A binder for this site has to cope with mixed chemistry: a mostly helical surface where leucines lie among arginines and acidic side chains. Covering greasy groups is generally favorable, but burying a charge without a partner is costly. The target is a DUF222 domain-containing protein from Actinomycetes, possibly just one domain of it, and the binder is a nanobody.

Target sequence: MPGAGYPEDAPLEDTMSTRADHGHELIPRPEPTPEALRAALAVVAPGRLTEMRAGKDEAFAKAVQWQSLSPVQSWVLLWARDIEIARRPDLSTRYVRARADLEHEDPLIAESALRDLGAVLDEAMNV

Starting nanobody: EVQLVESGGGLVQPGGSLRLSCAASGVTFSDTIMGWFRQAPGKGREFVATHRRSETGSRTNYADSVKGRFTISRDNAGNSVYLQMNSLRAEDTAVYYCLFVSLGPDTPSRVSWYWGQGTQVTVSS

Here is the predicted structure of the unmutated complex.
């Protein structure tokens, strides 16, 4: 079921003449393979490489235990999402703002932040 | 791997009350949001209420349309959320969806987002 993360009525990206362009990419989108994702992470967030390796080791252990590739596939999808956000400053800015605003005392802002968080995560998963 | 089971929907007269329940099976996380959204026919999914539990305490938020009539609560273990709906109106008719969000460390890979299957609430005069 699609969640609150669908970008309903999202505006088209404006021209360079009217506002700052936040749609650029720091690196091209990596292939959704362990090696390509690791290479991309080394560029956009090298401090997270140890976390990525530990998660991979856990996923492989579960795959052997369960005789299923599902844990490895999940690991790939989740890291692909994180890297999609990290490589696109427009997504990373929205993510950081939404996480911060979840604690906002104004319920309208906190509700909007929850919707924005879902939208960013959904956009990152669907590309 | 979290699964959400909603219950408590049904048919009720205007001015009546219902209590929705949602139970999350699986792992309990330290920073989580549970809550309710609703969707009437031909409309988008609308925020109703949320309850956030974190290390700094808990926080509830309500849509203006339900304030004073609906109350969200959460059991002590944090795995179940309830929506007490009083003074129900025809415009409250919708499918109500439970939401569970896990907000792990401040990274996108630790955020988990799950929806329930929905429970129908019908307020009919």
């Amino acid at each position: 079921m699609p969640g609150a993360g669908y970008p309903e009525d999202a505006p088209l990206e404006d021209t360079m003449s009217t506002r700052a362009d936040h749609g650029h990419e720091l690196i091209p989108r990596p292939e959704p393979t362990p090696e390509a994702l690791r290479a991309a992470l080394a560029v956009v967030a090298p401090g997270r490489l140890t976390e990525m390796r530990a998660g991979k080791d856990e996923a492989f252990a579960k795959a052997v235990q369960w005789q299923s590739l599902s844990p490895v596939q999940s690991w790939v999808l989740l890291w692909a999402r994180d890297i999609e956000i990290a490589r696109r400053p427009d997504l990373s800015t929205r993510y950081v703002r939404a996480r911060a605003d979840l604690e906002h005392e104004d319920p309208l802002i906190a509700e909007s932040a929850l919707r924005d968080l879902g939208a960013v995560l959904d956009e990152a998963m669907n590309v | 791997e979290v699964q959400l089971v909603e219950s408590g929907g049904g048919l009720v007269q205007p001015g009546g009350s219902l209590r929705l329940s949602c139970a999350a099976s699986g792992v309990t996380f330290s920073d989580t949001i549970m809550g309710w959204f609703r969707q009437a026919p031909g409309k988008g999914r609308e925020f109703v209420a949320t309850h956030r539990r974190s290390e700094t305490g808990s926080r509830t938020n309500y849509a203006d349309s339900v304030k004073g009539r609906f109350t969200i609560s959460r059991d002590n273990a944090g795995n179940s959320v309830y929506l007490q709906m009083n003074s129900l109106r025809a415009e409250d008719t919708a499918v109500y969806y439970c939401l569970f969000v896990s907000l792990g460390p401040d990274t996108p890979s630790r955020v988990s987002w799950y929806w329930g299957q929905g429970t129908q609430v019908t307020v009919s005069s």

All structures and outcomes here are computed predictions, and none has been checked by experiment. Residues are numbered sequentially along each chain, with no antibody scheme. Each trial makes replacements in the parent, the best nanobody so far.

## Trial 1: I33D

Q: What happens when I33D puts an acid in CDR1? The starting design has no reliable pose, so Ile33's partners are unknown.

A: The variant scores below the parent and also lacks a reliable pose. Losing hydrophobic bulk may be the cost.

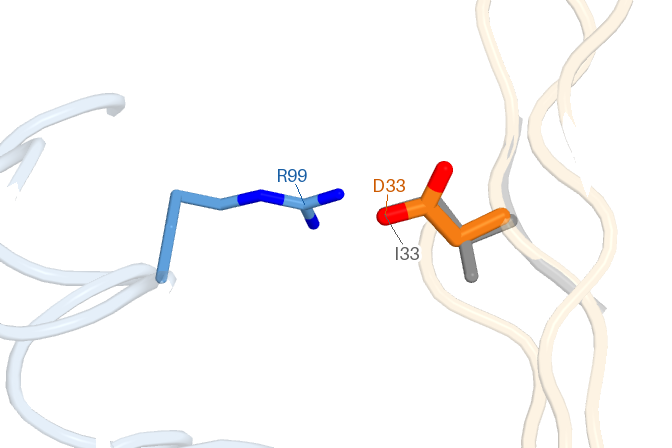
I33D near target Arg99, with the old binder laid onto the new pose, the old side chain in gray, the new one in orange and the target in blue. Only one of the repeated predictions is pictured each time, with dashes for its possible hydrogen bonds; the text counts only contacts that most of the models share.

## Trial 2: V111T

Q: Val111 in CDR3 has no established contacts. What does V111T do?

A: The ranking hardly moves, and the parent stays. Trading a methyl for a hydroxyl preserves the side chain's shape but leaves the pose unsettled.

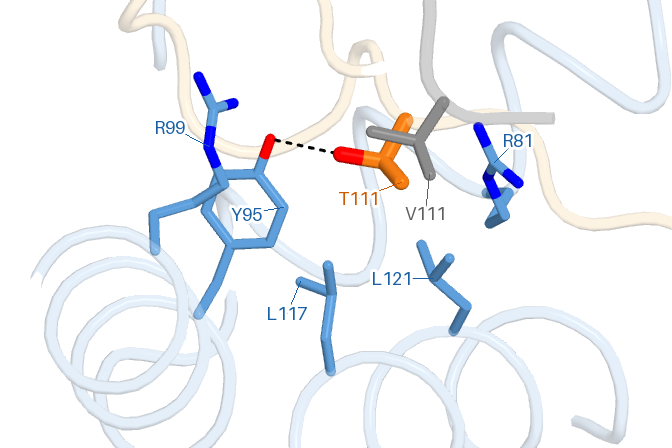
V111T with target Arg81, Tyr95 and Leu121.

## Trial 3: R59T

Q: How does R59T fare, replacing a CDR2 arginine whose partners are uncertain?

A: It ranks lower. Arginine's reach or charge may matter, though there is no dependable pose to confirm that.

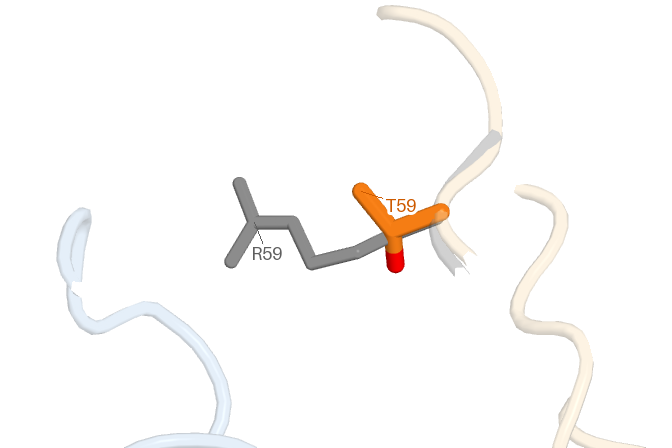
R59T, with the old binder laid onto the new pose and no target residue close enough to draw.

## Trial 4: T107S

Q: Thr107 in CDR3 cannot be placed against the target either. What if T107S removes its methyl group?

A: The replacement is predicted to be tolerated, but is not kept. With the docking still uncertain, the methyl appears to matter little.

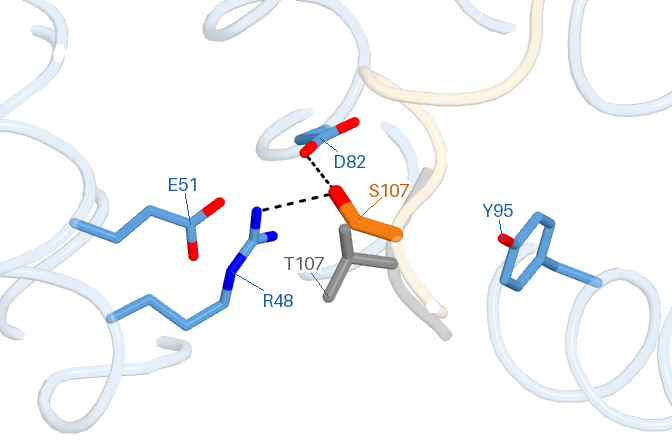
T107S with target Arg48, Glu51, Asp82 and Tyr95.

## Trial 5: L103D/P108I

Q: What comes of L103D/P108I, at two CDR3 positions with unknown partners?

A: The modelled interaction gets weaker, and no clear pose emerges. The effects of adding an acid and removing a proline cannot be separated.

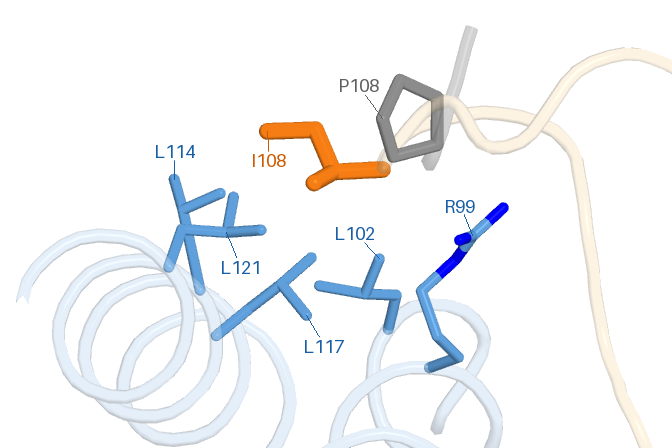
P108I with target Arg99, Leu102, Leu114, Leu117 and Leu121, the old binder laid onto the new pose.

## Trial 6: I33V

Q: Ile33 in CDR1 still has no assigned contacts. How does the conservative I33V compare?

A: It scores below the parent, again without a firm pose. Since both valine and aspartate lose ground, isoleucine's larger nonpolar surface may be useful.

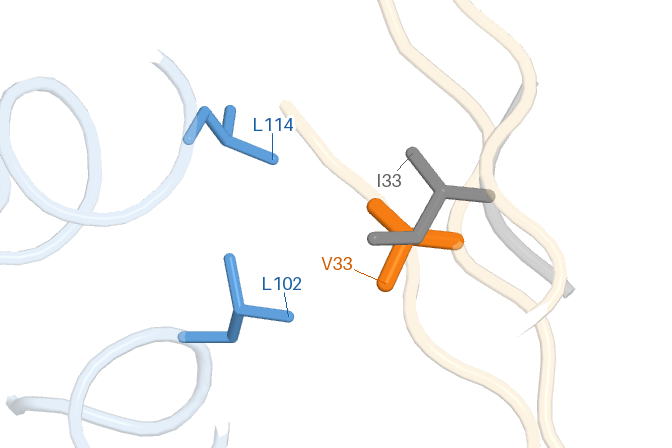
I33V with target Leu102 and Leu114.

## Trial 7: R52Y

Q: What if R52Y swaps a CDR2 arginine, its contacts undetermined, for an aromatic ring?

A: The variant ranks about level, so the parent stands. The pose remains unresolved, and the charge seems dispensable in this background.

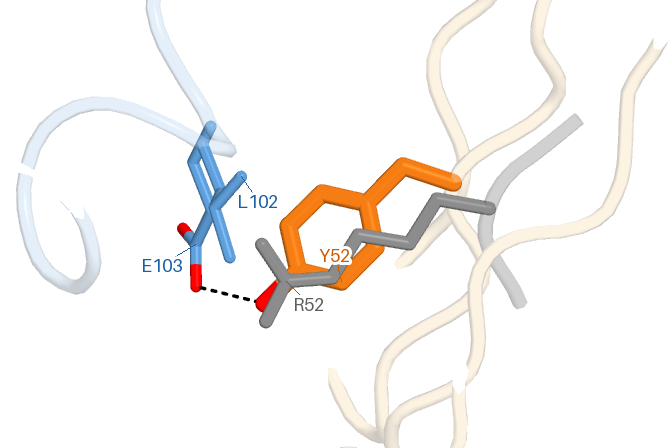
R52Y with target Leu102 and Glu103.

## Trial 8: V101P

Q: Val101 in CDR3 has no known partner. What is the effect of V101P?

A: It is predicted to be damaging. Proline restricts the backbone and removes an amide hydrogen, which could disturb the loop, but no trustworthy pose shows this.

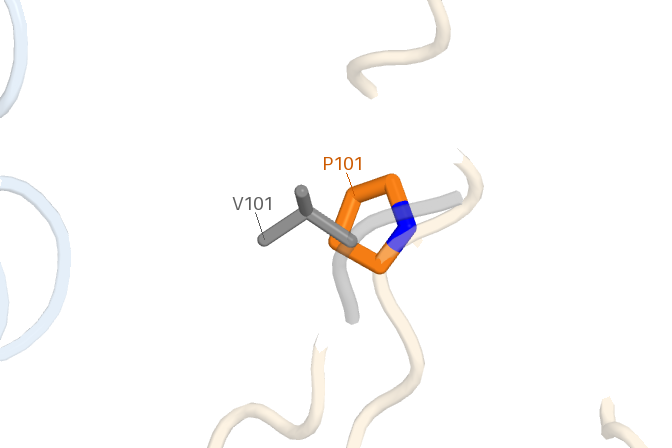
V101P, with the old binder laid onto the new pose and no target residue within drawing range.

## Trial 9: D106S/V111T

Q: Neither Asp106 nor Val111 in CDR3 has defined contacts. How does D106S/V111T fare?

A: It scores above the starting design and becomes the parent, now with a defined pose. Thr111 hydrogen-bonds to target Tyr95, rests against Leu121 and uses its backbone to bond with Arg81. Ser106 makes no consistent contact.

V111T alone changed little, so D106S appears to contribute, by itself or in combination. Removing the acid may help the loop settle.

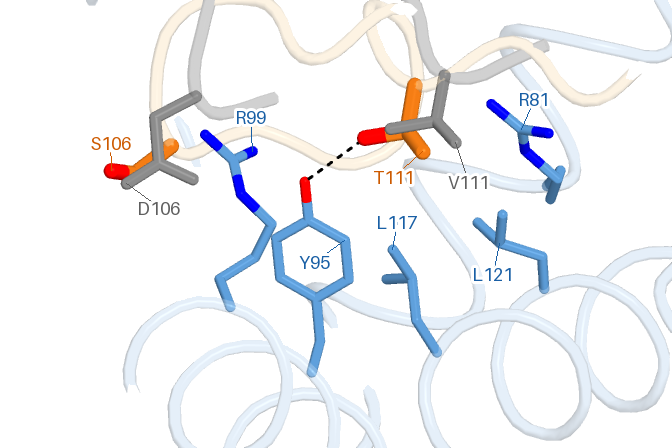
D106S/V111T with target Arg81, Tyr95, Arg99 and Leu121.

## Trial 10: W113V

Q: Trp113 in CDR3 lies against target Leu114, Leu117, Gly118 and Leu121. What does W113V do?

A: The design ranks lower and its pose becomes uncertain. Glycine leaves room among the leucines, which a broad ring probably fills better than valine can.

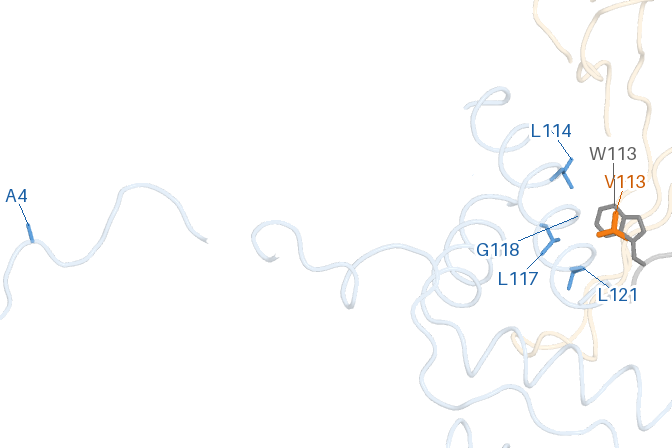
W113V with target Leu114, Leu117, Gly118 and Leu121.

## Trial 11: R52F/S109M

Q: Arg52 in CDR2 forms a salt bridge with target Glu103, while Ser109 in CDR3 hydrogen-bonds to target Arg48 and touches Asp82. What follows from R52F/S109M?

A: The modelled interaction gets weaker, and the docking loses definition. Both replacements remove polar groups that faced charges. Tyrosine's earlier tolerance at 52 casts some suspicion on methionine, but neither replacement is isolated.

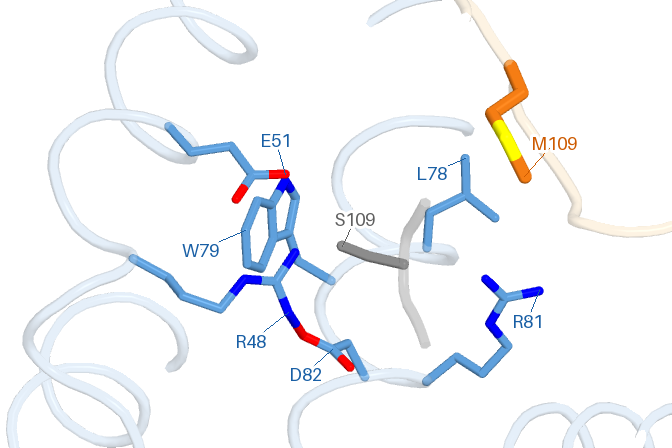
S109M with target Arg48, Arg81 and Asp82, the variant laid onto the parent's pose.

## Trial 12: L103Y

Q: Leu103 in CDR3 nestles against target Arg99 and Leu102. How does L103Y compare?

A: It scores below the parent and cannot be placed reliably. Tyrosine may be too long and rigid for the space that leucine occupies.

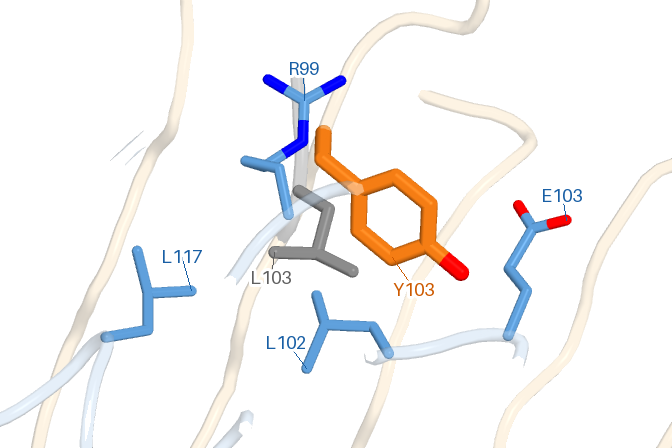
L103Y with target Arg99, Leu102, Glu103 and Leu117.

## Trial 13: R52T/T111S

Q: Binder Arg52 pairs with target Glu103, and binder Thr111 engages target Arg81, Tyr95 and Leu121. What happens with R52T/T111S?

A: The ranking is about unchanged, and the parent is retained. The pose differs, however: Thr52 only grazes target Leu102, and Ser111 just reaches target Met125. The tie therefore says little about the original contacts' worth.

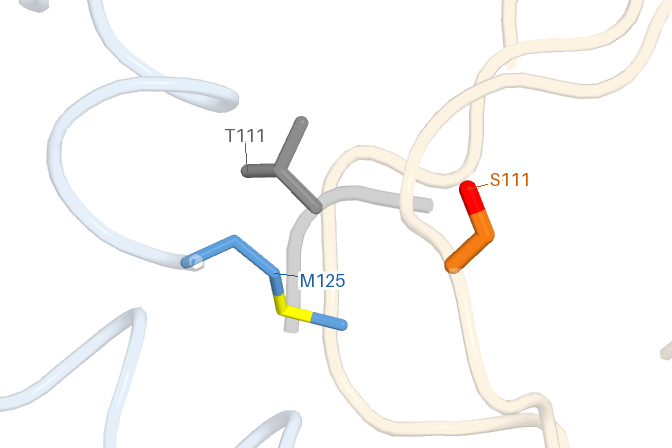
T111S with target Met125, the old binder laid onto the new pose.

## Trial 14: S112L

Q: Ser112 in CDR3 has no regular partner on the target. What does S112L change?

A: The modelled interaction gets much stronger, making this the new parent. Leu112 only brushes target Leu78, but nearby contacts shift. Binder Arg110 now leans on target Leu78 and Trp79, while coming near the like charge of Arg81. Binder Pro108 leaves target Tyr95, and binder Ser109 leaves target Arg48 and Asp82. The gain plausibly comes from this reseating of the loop.

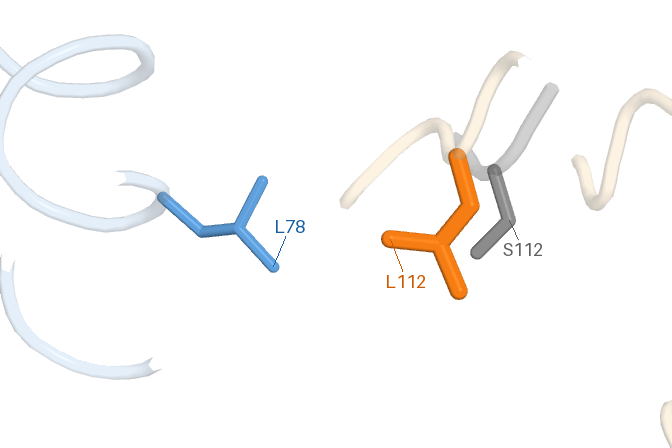
S112L with target Leu78.

## Trial 15: P108L

Q: Pro108 in CDR3 now lacks any persistent contact. How does P108L fare?

A: It ranks far higher and is carried forward. Leu108 makes only glancing contact with target Arg48 and Val96. However, binder Ser106 gains a backbone hydrogen bond to target Arg99, and binder Thr107 settles against target Val96 and Arg99. Leucine may allow a loop shape that brings these neighbors into place.

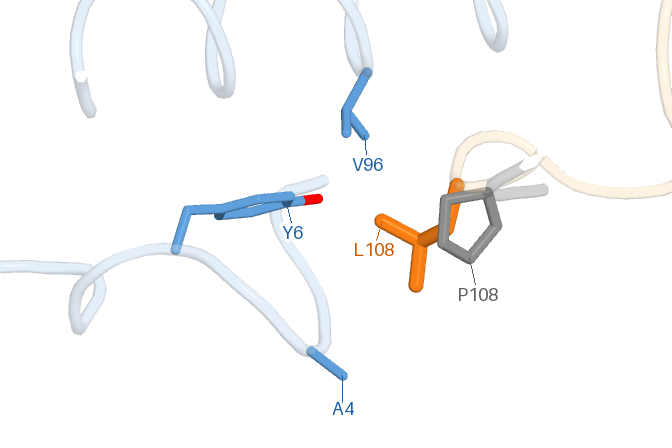
P108L with target Ala4, Tyr6 and Val96.

## Trial 16: T111N

Q: Binder Thr111 makes backbone hydrogen bonds to target Arg81 and Tyr95, bonds again to Tyr95, and sits against Tyr95 and Leu121. What about T111N?

A: It is predicted to be severely damaging, and no reliable pose remains. Asparagine can also hydrogen-bond, but its longer, flat amide probably fits poorly where compact threonine sits.

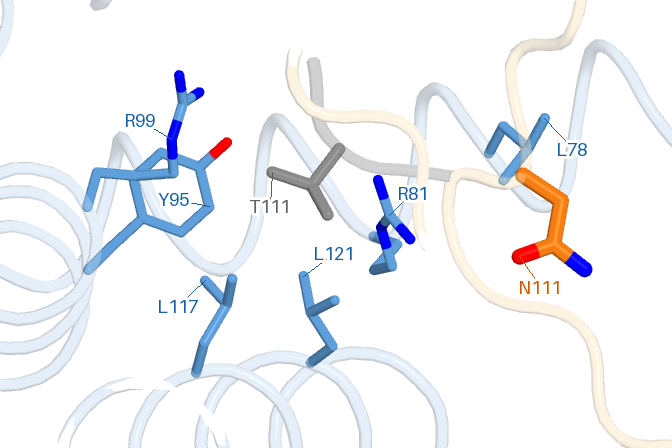
T111N with target Arg81, Tyr95 and Leu121, the variant laid onto the parent's pose.

## Trial 17: L108I

Q: Binder Leu108 lightly touches target Arg48 and Val96. What happens when L108I substitutes its isomer?

A: The variant scores far below the parent. Ile108 skims target Arg48, Tyr95 and Val96, while binder Thr107 loses contact with target Ala100. These small differences hardly explain so large a drop. Branching next to the backbone may disfavor the loop shape that leucine allows.

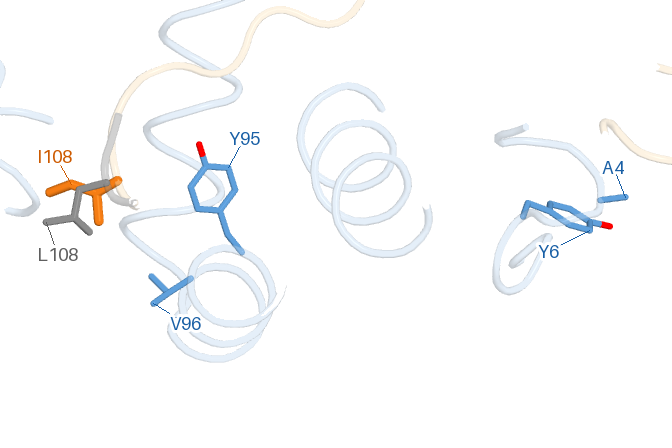
L108I with target Ala4, Tyr6, Tyr95 and Val96.

## What this target wants

The best design comes from trial 15 and carries D106S/P108L/V111T/S112L. It ranks far above the start, and its interface is predicted with confidence.

Final nanobody: EVQLVESGGGLVQPGGSLRLSCAASGVTFSDTIMGWFRQAPGKGREFVATHRRSETGSRTNYADSVKGRFTISRDNAGNSVYLQMNSLRAEDTAVYYCLFVSLGPSTLSRTLWYWGQGTQVTVSS

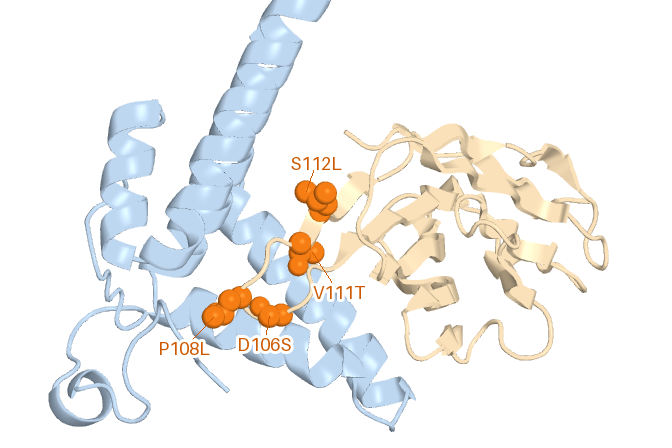
The whole final complex, with the target pale blue, the binder pale orange and side chains that differ from the start as orange spheres.

The predictions favor an interface carried mainly by CDR3. They call for a broad aromatic ring at binder position 113 over the target's leucine patch, a leucine at 103 against target Arg99 and Leu102, and a compact threonine at 111 that both packs and hydrogen-bonds with target Tyr95. Serine at 106 is favored alongside that threonine. Leucines at 108 and 112 are predicted to be strongly advantageous despite little direct contact, probably because they position binder Thr107 and Arg110. The latter also forms a salt bridge with target Asp82.

Outside CDR3, the predictions favor keeping hydrophobic Ile33, which meets target Leu114, and long, polar Arg59, which hydrogen-bonds to the backbone of target His104 and Glu105. The salt bridge from binder Arg52 to target Glu103 is less clearly needed.

The replacements to avoid, according to the predictions, are smaller side chains at 33, 59 or 113, proline at 101, tyrosine at 103, and above all asparagine at 111 or isoleucine at 108.